# Editing a minibinder against P40896

The target was the protein with UniProt accession P40896, or possibly one domain of it.

Target sequence: MLMPKSVALLRIRYTLEAALARGFTTVRDCGGAEGFLKAEIRQGSLNGPRLITCGHAISQTGGHGDLRSGALPASAFDSCSCHFGQVGVVADGVPECYKAAREEFRRGADFIKIMGGGGVASPTDKISNKQFCDDEIKALVDVANSYHTYVTAHAYTAEAIQNCIKLGVKGIEHGNLLDERTAELMAELGCYLTPTLVTYKVMGSDQFSAFLGPENSRKNTEVLYKGIDAMKIAQKKKVKICFGSDLLGPLYGYQTQEFRIRGKVQTTQEILLSATVTPAEMNGLGDKLGQIKPGFIADLLMMKSNPLDDITILDEPESNILFVMKEGRIY

Starting binder, 80 residues: GDEVRIEIYILPGVSPELAERLKEALKELAKELGAKLEVEIRVENGIIRLEVRIDSPEAERLREEILMLLFELIYELMEE

Co-folded model of the target and the binder:
């Protein structure tokens, strides 16, 4: 997107304020949210959820986070896209991976996001790609461990997922093409899965499919039909599942539809835990967030109706949320 | 004017201590407001189910006040 940074920043403010109003008191961002946003929210200059951020997602050359056209020279990366909408950085080889991860922590990241496989919306990779060599992934994991946090990876395929988690990656984003063996391994290793089914449903709709080029539309179609099946497998194998939507730009308003989609696969209690207890545990906050107990931070929703009876009320927050409390303050 | 009934579910990870504190606070509120309150509480699998029945000519107005006081009480208990 070629809009000025000032316009992009104003849209991020609206997005964060809207997310808080929809009941999301904490949001984990996997690329693009910078440390200054956390400071503005903490100071009260901006109303928004508590942010858990990775800074930039780390990608290999030609990987999912490398948004350069294949027609551009290798040197073009620094001049074209890095000033606006920069959700990723490129690192090749072990020393560059060390530096990239450390730079994100220097800038205030809480965890490291990597592109462990190909994506839908990237111009120069395929969903079937496995990305990074093993020593590069290990380097990124080693850095995150030294900061007492974790690496999470974008990955769709069983092969990419297994490669990442065997090397110490703690979380998998999306995972639409995982199989039973992969789910068994994730559960054994205590890994977390964050499915994001709504983004593929919305991007595949007639209204929005034009945002994707022909190649990206084909990629999106491939993952659209497999995501629900993959989630059923993960649930059956007792993989720890977190709530996520992965919505970009103008699509962010659809984020609560994820609750409705998950109602077809998970029980209402499983869905609520995936949005509260499980992600708090993943982020090392299981003794501070996600439960209503003494000593926990007062993030509370008061609802008109009981979501245990009907999870779809969470997809209608304007009609069903009476109050949103974050850190004891009502918004 | 009929009796107003409020069913409240509190989750997740709630404690029996929270349940007892909520019960005591609601009884004290009833004394202060002169309202008849019947409070029934169950704790099951980390979920508090709280039923409050208000028998008062002002029951609808009191409903909103009770909800806000419960919200504030839960906040105070979490801060302990």
């Amino acid at each position: 997107m070629l809009m000025p940074k000032s316009v992009a920043l104003l849209r991020i403010r609206y997005t964060l304020e809207a997310a808080l109003a929809r009941g999301f008191t904490t949001v984990r961002d996997c690329g693009g949210a910078e440390g200054f946003l956390k400071a503005e929210i903490r100071q009260g200059s901006l109303n928004g959820p508590r942010l858990i951020t990775c800074g930039h997602a780390i990608s290999q050359t030609g990987g999912h986070g490398d948004l350069r056209s294949g027609a551009l020279p290798a040197s073009a990366f620094d001049s074209c896209s890095c000033h606006f909408g920069q959700v990723g950085v490129v690192a090749d080889g072990v020393p560059e991976c060390y530096k990239a991860a450390r730079e994100e922590f220097r800038r205030g990241a809480d965890f490291i996001k990597i592109m462990g496989g190909g994506g839908v919306a990237s111009p120069t990779d395929k969903i079937s790609n496995k990305q990074f060599c093993d020593d590069e992934i290990k380097a990124l994991v080693d850095v995150a461990n030294s900061y007492h946090t974790y690496v999470t990876a974008h990955a769709y395929t069983a092969e990419a997922i297994q490669n990442c988690i065997k090397l110490g990656v703690k979380g998998i984003e999306h995972g639409n093409l995982l199989d039973e063996r992969t789910a068994e391994l994730m559960a054994e290793l205590g890994c977390y899965l964050t499915p994001t089914l709504v983004t593929y449903k919305v991007m595949g709709s007639d209204q929005f499919s034009a945002f994707l080029g022909p190649e990206n539309s084909r990629k999106n179609t491939e993952v659209l039909y497999k995501g629900i099946d993959a989630m059923k497998i993960a649930q059956k194998k007792k993989v720890k599942i977190c709530f996520g939507s992965d919505l970009l730009g103008p699509l962010y308003g659809y984020q609560t539809q994820e609750f409705r989609i998950r109602g077809k696969v998970q029980t209402t209690q499983e869905i609520l835990l995936s949005a509260t207890v499980t992600p708090a545990e993943m982020n090392g906050l299981g003794d501070k967030l996600g439960q209503i107990k003494p000593g926990f931070i007062a993030d509370l929703l008061m609802m008109k109706s009981n979501p245990l009876d009907d999870i779809t009320i969470l997809d209608e927050p304007e009609s069903n949320i009476l109050f949103v409390m974050k850190e004891g303050r009502i918004y | 004017g009929d009796e107003v009934r409020i069913e409240i579910y509190i989750l997740p990870g709630v404690s029996p201590e929270l349940a007892e504190r909520l019960k005591e606070a609601l009884k004290e509120l009833a004394k202060e407001l002169g309202a008849k309150l019947e409070v029934e509480i169950r704790v099951e699998n980390g979920i508090i189910r709280l039923e409050v029945r208000i028998d008062s000519p002002e029951a609808e107005r009191l409903r909103e006040e009770i909800l806000m006081l419960l919200f504030e009480l839960i906040y105070e208990l979490m801060e302990e």

All structures and effects on binding described here were computed, and none was measured.

## The binder's first strand and its surroundings

Round 1 made the edit Lys36Glu, and predicted affinity stayed about level. Position 36 lay in a binder loop, where neither lysine nor glutamate kept any contact with the target, so reversing the charge probably had little to act on. Elsewhere, binder Glu80 reached target Phe296 and Ile297, while binder Pro12 let go of target Val277 and Gln291. The starting design remained the parent sequence, the best so far and the base for the next edit.

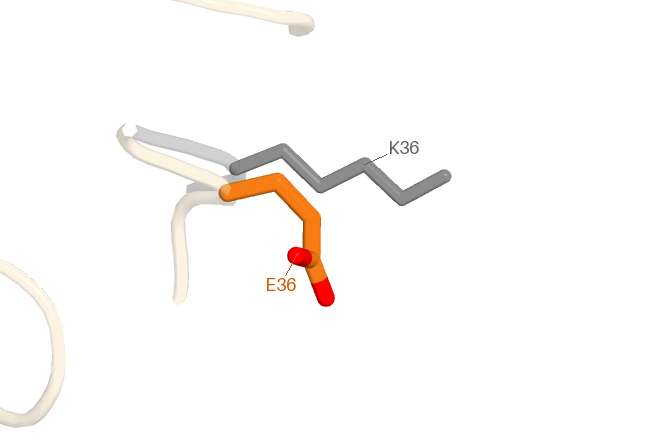
Lys36Glu is shown with the old side chain in gray and the new one in orange; target residues, blue in the close-ups, are too distant to appear here. Throughout, dashed lines are the polar contacts of just the one model drawn; some don't hold up in repeat predictions, and the text doesn't count them.

In round 2, Ile10Val/Leu11Phe/Ile41Val gave a predicted gain. On the binder's first strand, Leu11 had touched only target Leu308, whereas Phe11 also reached Gln269, Leu272 and Leu273. A broad aromatic ring suits such a leucine-rich patch because it can cover more nonpolar surface. Binder Val10 met target Ile292 as isoleucine had, and position 41, on the second strand, had no lasting contact with the target. Phe11 was thus the likeliest contributor, although it was not tested alone. All three edits entered the parent sequence.

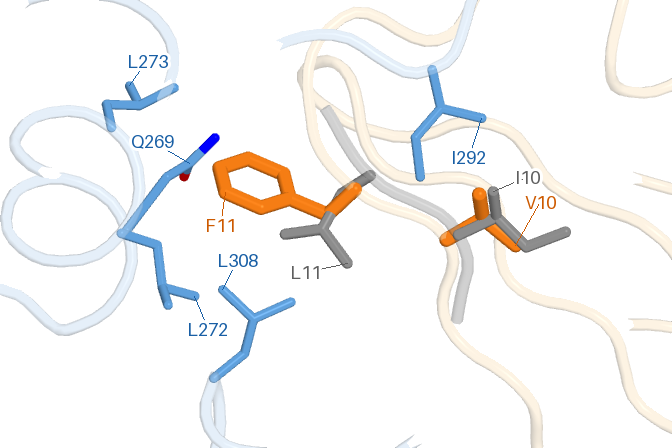
Leu11Phe and Ile10Val appear beside target Gln269, Leu272, Leu273, Ile292 and Leu308.

Round 3 combined Pro12Phe/Phe71Met/Ile74Tyr/Met78Phe, and predicted affinity fell sharply. Binder Pro12, in the loop after the first strand, had rested on target Val277 and shared a backbone hydrogen bond with Ile292. From the binder's second helix, Phe71, Ile74 and Met78 had covered a largely hydrophobic target surface that included Phe296, Leu300, Met302 and Phe323. The edited binder could not be placed reliably, so there were no new contacts to interpret. Bulkier rings may have crowded the fit, or the ring at 71 may have been missed, but no single edit could be blamed. None was kept.

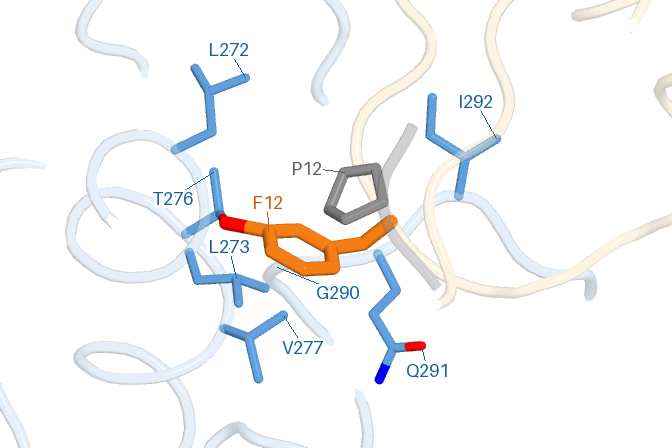
Pro12Phe is drawn among target residues including Thr276, Val277, Gln291 and Ile292.

With Val10Ile/Val41Ile, round 4 brought no appreciable change in predicted affinity. The binder shifted, moving position 10 from target Ile292 to Met302, while position 41 still had no stable partner. Binder Ile8 also reached Met302, and binder Tyr9 formed a backbone hydrogen bond with target Met303, but the bond between binder Pro12 and target Ile292 was lost. The parent sequence stood. Since undoing these two edits from round 2 cost essentially nothing, Phe11 appeared to account for that earlier predicted gain.

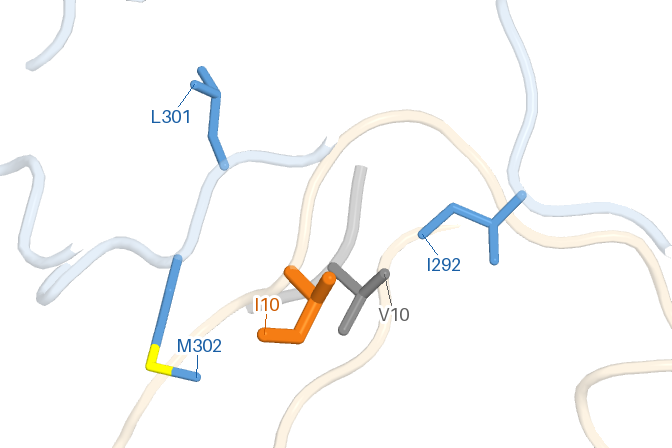
Val10Ile is shown near target Ile292, Leu301 and Met302, with the old binder laid onto the new pose.

## The helices and the scaffold behind the interface

Round 5 introduced Ala30Lys/Leu33Phe/Lys36Glu/Leu50Phe/Val52Ile and produced a large predicted gain. These positions lay in the binder's first helix, the following loop and the third strand, and none held a contact with the target before or after. The interface changed nonetheless. Binder Ile8 settled against target Met302, and binder Tyr9 gained a backbone hydrogen bond with target Met303 and contact with Ser305. Meanwhile, binder Val10 left target Ile292, and binder Pro12 lost both its hydrogen bond to that residue and its contact with Val277.

Direct contacts did not explain the result. One possibility was that the larger hydrophobic side chains repacked the binder and presented its first strand more favorably. Lys36Glu had been neutral alone, and the other edits could not be separated. All five were carried forward.

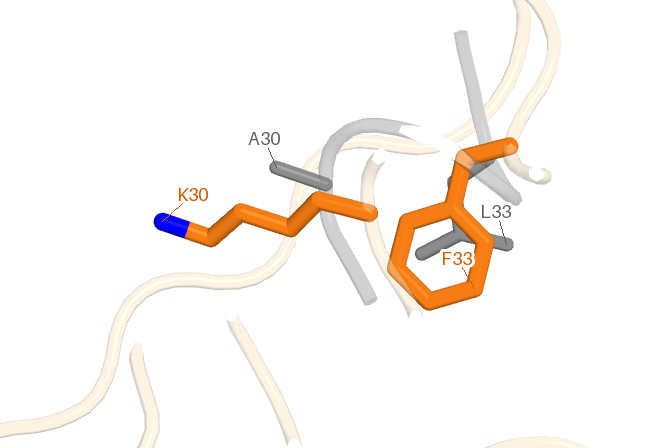
Ala30Lys and Leu33Phe are shown with no target residue near enough to draw.

Predicted affinity held steady under Arg63Leu/Met68Arg/Leu69Glu in round 6. Of these second-helix positions, only 68 engaged the target, and arginine lay against target Phe323 and Ile330 just as methionine had. Arginine has a long hydrocarbon stem before its charged tip, which may have let it stand in for methionine. The edits were not adopted.

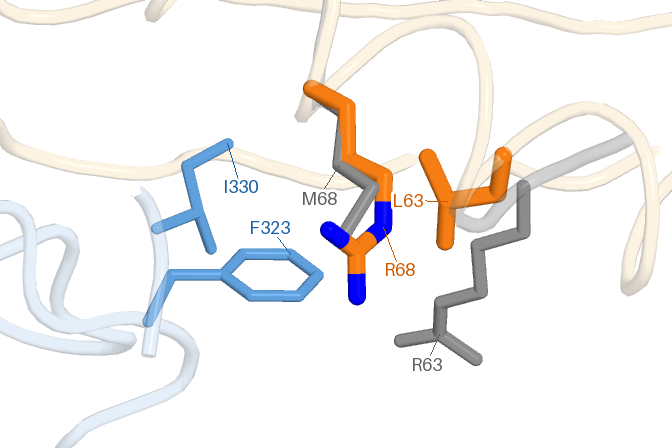
Met68Arg and Arg63Leu appear with target Phe323 and Ile330.

Round 7 tested Glu28Arg, which made no real difference to predicted affinity. Neither side chain at this first-helix position stayed in touch with the target. As in round 1, a charge reversal away from the interface seemed to matter little, and the parent sequence was retained.

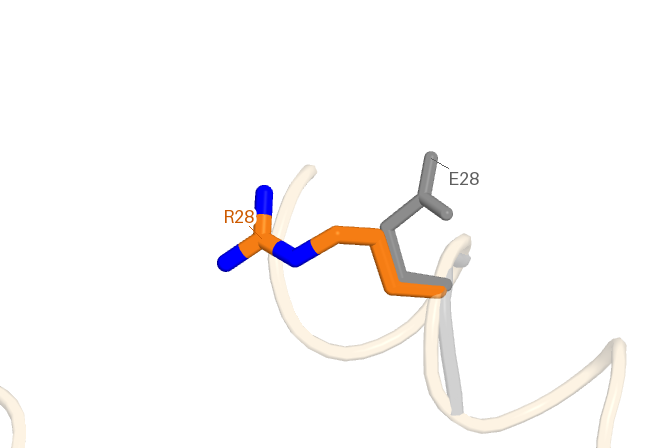
Glu28Arg is pictured without target residues, none being close enough.

## The first strand and second helix against the target

Glu7Thr/Met68Lys, in round 8, led to a large predicted loss. Binder Glu7 had only grazed target Lys304, and Thr7 had no persistent contact. Binder Lys68 kept target Phe323 but not Ile330. The first strand also gave up what it had acquired in round 5, including Ile8's packing and Tyr9's backbone hydrogen bond, while Val10 and Phe11 recovered some older contacts. Removing a negative charge near Lys304 might have loosened the strand, but this round could not separate the two edits. The pair was discarded.

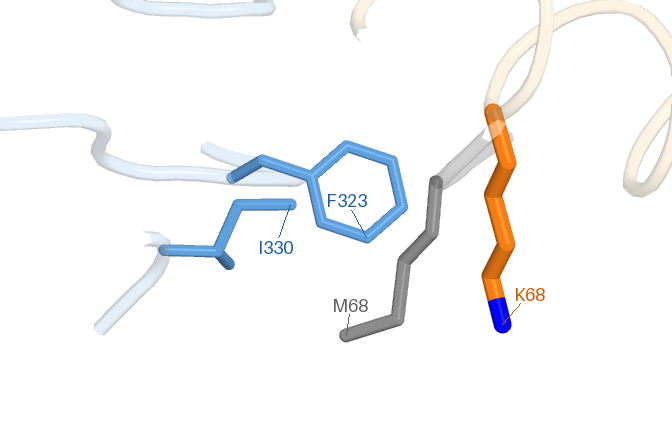
Met68Lys is shown next to target Phe323 and Ile330.

In round 9, the single edit Tyr9Ile made predicted affinity fall steeply. Binder Tyr9 had lain along the target loop of Lys304, Ser305 and Asn306, with its backbone bonded to Met303. Isoleucine retained only Asn306. Its binder neighbors suffered too: Ile8 lost target Met302, and Phe11 lost target Thr276 and a backbone hydrogen bond with Leu301. Isoleucine has the same backbone groups as tyrosine, so the long, flat ring probably helped hold the strand where those bonds could form. Tyr9 stayed.

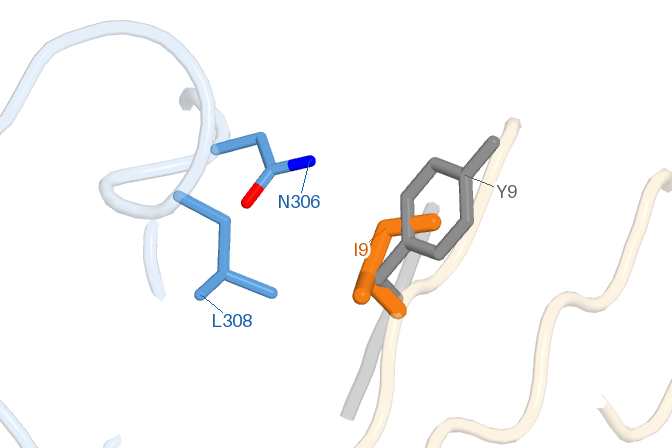
Tyr9Ile appears with target Asn306 and Leu308, the old binder overlaid on the new pose.

Round 10 tried Val10Ile/Met68Lys/Leu69Glu, and predicted affinity rose slightly. Binder Val10 had merely brushed the target, whereas isoleucine, larger by one carbon, packed against target Ile292 and Met302. Binder Ile48 lost its own contact with Ile292. On the second helix, Lys68 preserved methionine's contacts with target Phe323 and Ile330, and position 69 remained unengaged. This variant became the parent sequence.

Better filling at position 10 was a plausible cause, though isoleucine had brought no evident benefit in round 4, in a different background. Lys68 was clearly tolerable here, which pointed to Glu7Thr, or its combination with Lys68, as the problem in round 8.

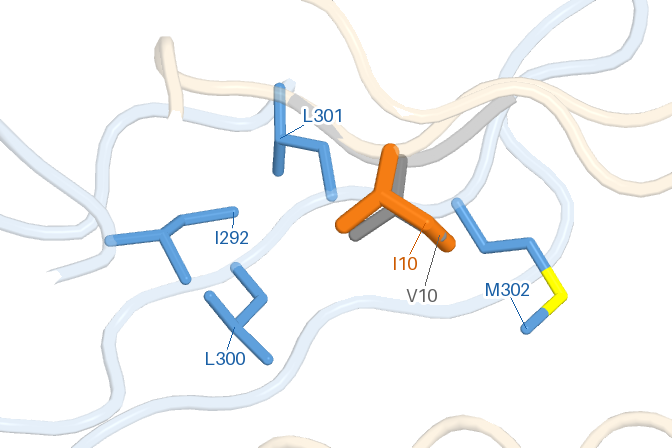
Val10Ile is drawn with target Ile292, Leu300, Leu301 and Met302.

For Ile10Val/Arg63Leu/Lys68Met in round 11, the result was a slight predicted loss. Binder Val10 again only skimmed the target, and binder Ile48 returned to target Ile292. Met68 kept the same partners as lysine and position 63 had none, but binder Glu64 slipped off target Phe323. The outcome fitted a modest preference for isoleucine at 10 without isolating it, and the parent sequence was unchanged.

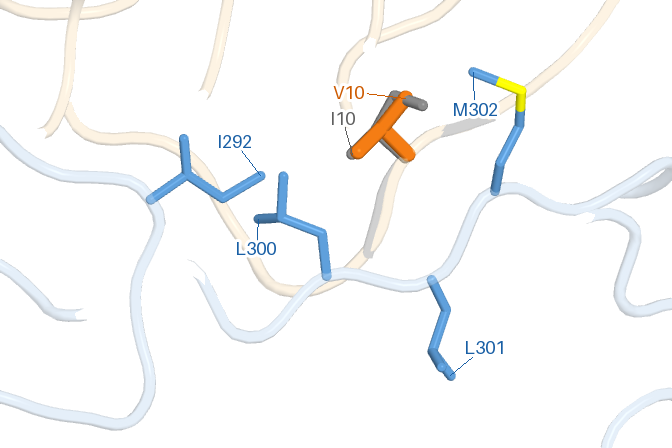
Ile10Val is shown facing target Ile292, Leu300, Leu301 and Met302.

## The loop after the first strand and the rest of the binding face

Round 12 made Pro12Met alone, at a large predicted loss. In the parent sequence, binder Pro12 nestled against target Gly290, Gln291, Ile292 and Leu300. With methionine, no dependable bound arrangement emerged. Proline is compact and restricts the backbone, so it may have both fitted this spot and shaped the loop. That reading also suited round 3, where phenylalanine replaced it alongside other edits. Proline was kept.

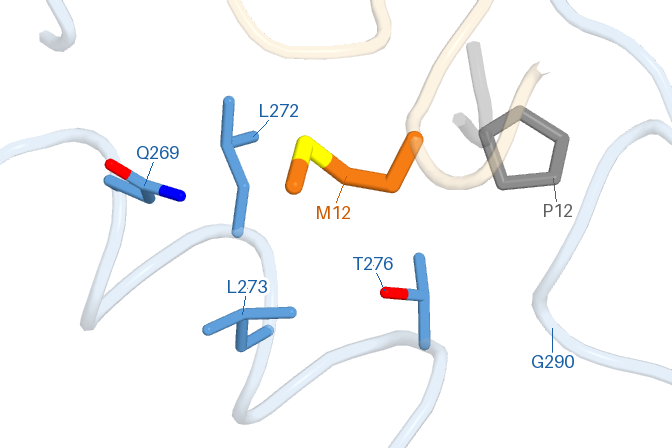
Pro12Met is shown near target Gln269, Leu272, Leu273, Thr276 and Gly290, with the old binder superimposed on the new pose.

Predicted affinity fell with Tyr75Ile in round 13. From the binder's second helix, Tyr75 had spanned target Ala298, Met325 and Gly328, but the shorter isoleucine reached only Met325. Farther along the helix, binder Glu64 lost target Phe323, and binder Lys68 lost both Phe323 and Ile330. The ring therefore seemed to help seat the helix as well as cover its own patch. The edit was dropped.

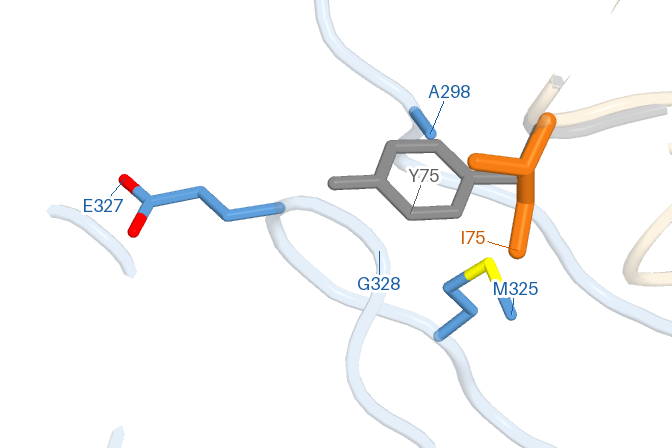
Tyr75Ile appears among target Ala298, Met325, Glu327 and Gly328.

Round 14 applied Ile10Val/Lys68Met and gave a predicted loss. Binder Val10 gave up isoleucine's firm packing against target Ile292 and Met302, while position 68 kept its partners. Binder Phe11 moved from target Leu272, Thr276 and Leu301 toward Met303, Asn306 and Pro307. The contacts implicated position 10 more than 68, although the two again changed together. They did not clearly explain why the loss had been milder in round 11, which also carried Arg63Leu. Neither edit was kept.

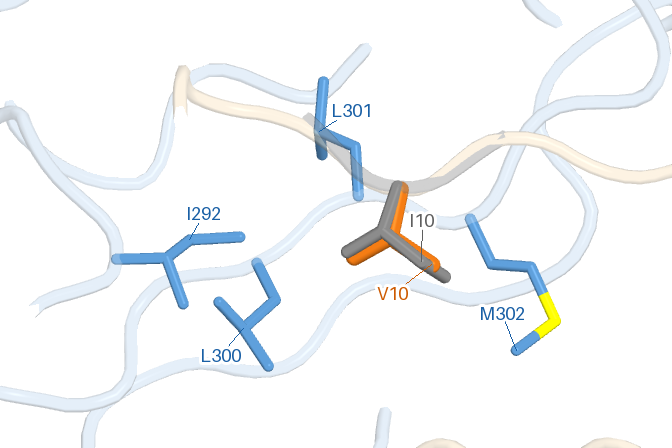
Ile10Val is pictured alongside target Ile292, Leu300, Leu301 and Met302.

## The whole interface

The best design was the parent sequence from round 10: GDEVRIEIYIFPGVSPELAERLKEALKELKKEFGAELEVEVRVENGIIRFEIRIDSPEAERLREEILKELFELIYELMEE

It differed from the start by Leu11Phe/Ala30Lys/Leu33Phe/Lys36Glu/Ile41Val/Leu50Phe/Val52Ile/Met68Lys/Leu69Glu. Together these gave a large predicted gain and a confidently modelled interface.

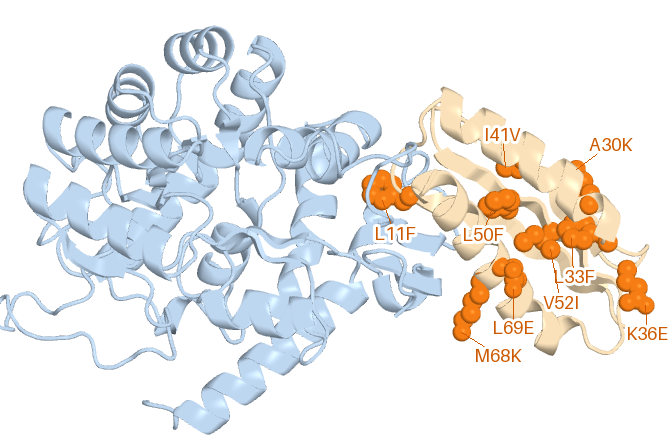
The final complex is shown with the target in pale blue, the binder in pale orange and the side chains that differ from the start as orange spheres.

The predictions favored a binder whose first strand formed backbone hydrogen bonds with target Leu301 and Met303. Along that stretch, they preferred tyrosine at 9 against the target's Lys304 to Asn306 loop, phenylalanine at 11 near target Leu272 and Thr276, and a compact, rigid proline at 12. More tentatively, they favored isoleucine at 10, between target Ile292 and Met302.

On the binder's second helix, they favored aromatic Tyr75 and the hydrophobic set of Phe71, Ile74 and Met78 over the target surface around Ala298, Leu300 and Met325, although that set was never tested residue by residue. Position 68 could accommodate long side chains, charged or not, against target Phe323 and Ile330. Single charge reversals away from the interface did little, yet a group of scaffold edits gave a large predicted gain. The changes to avoid, on these predictions, were replacing Pro12, trading Tyr9 or Tyr75 for a shorter branched side chain and, less certainly, removing Glu7.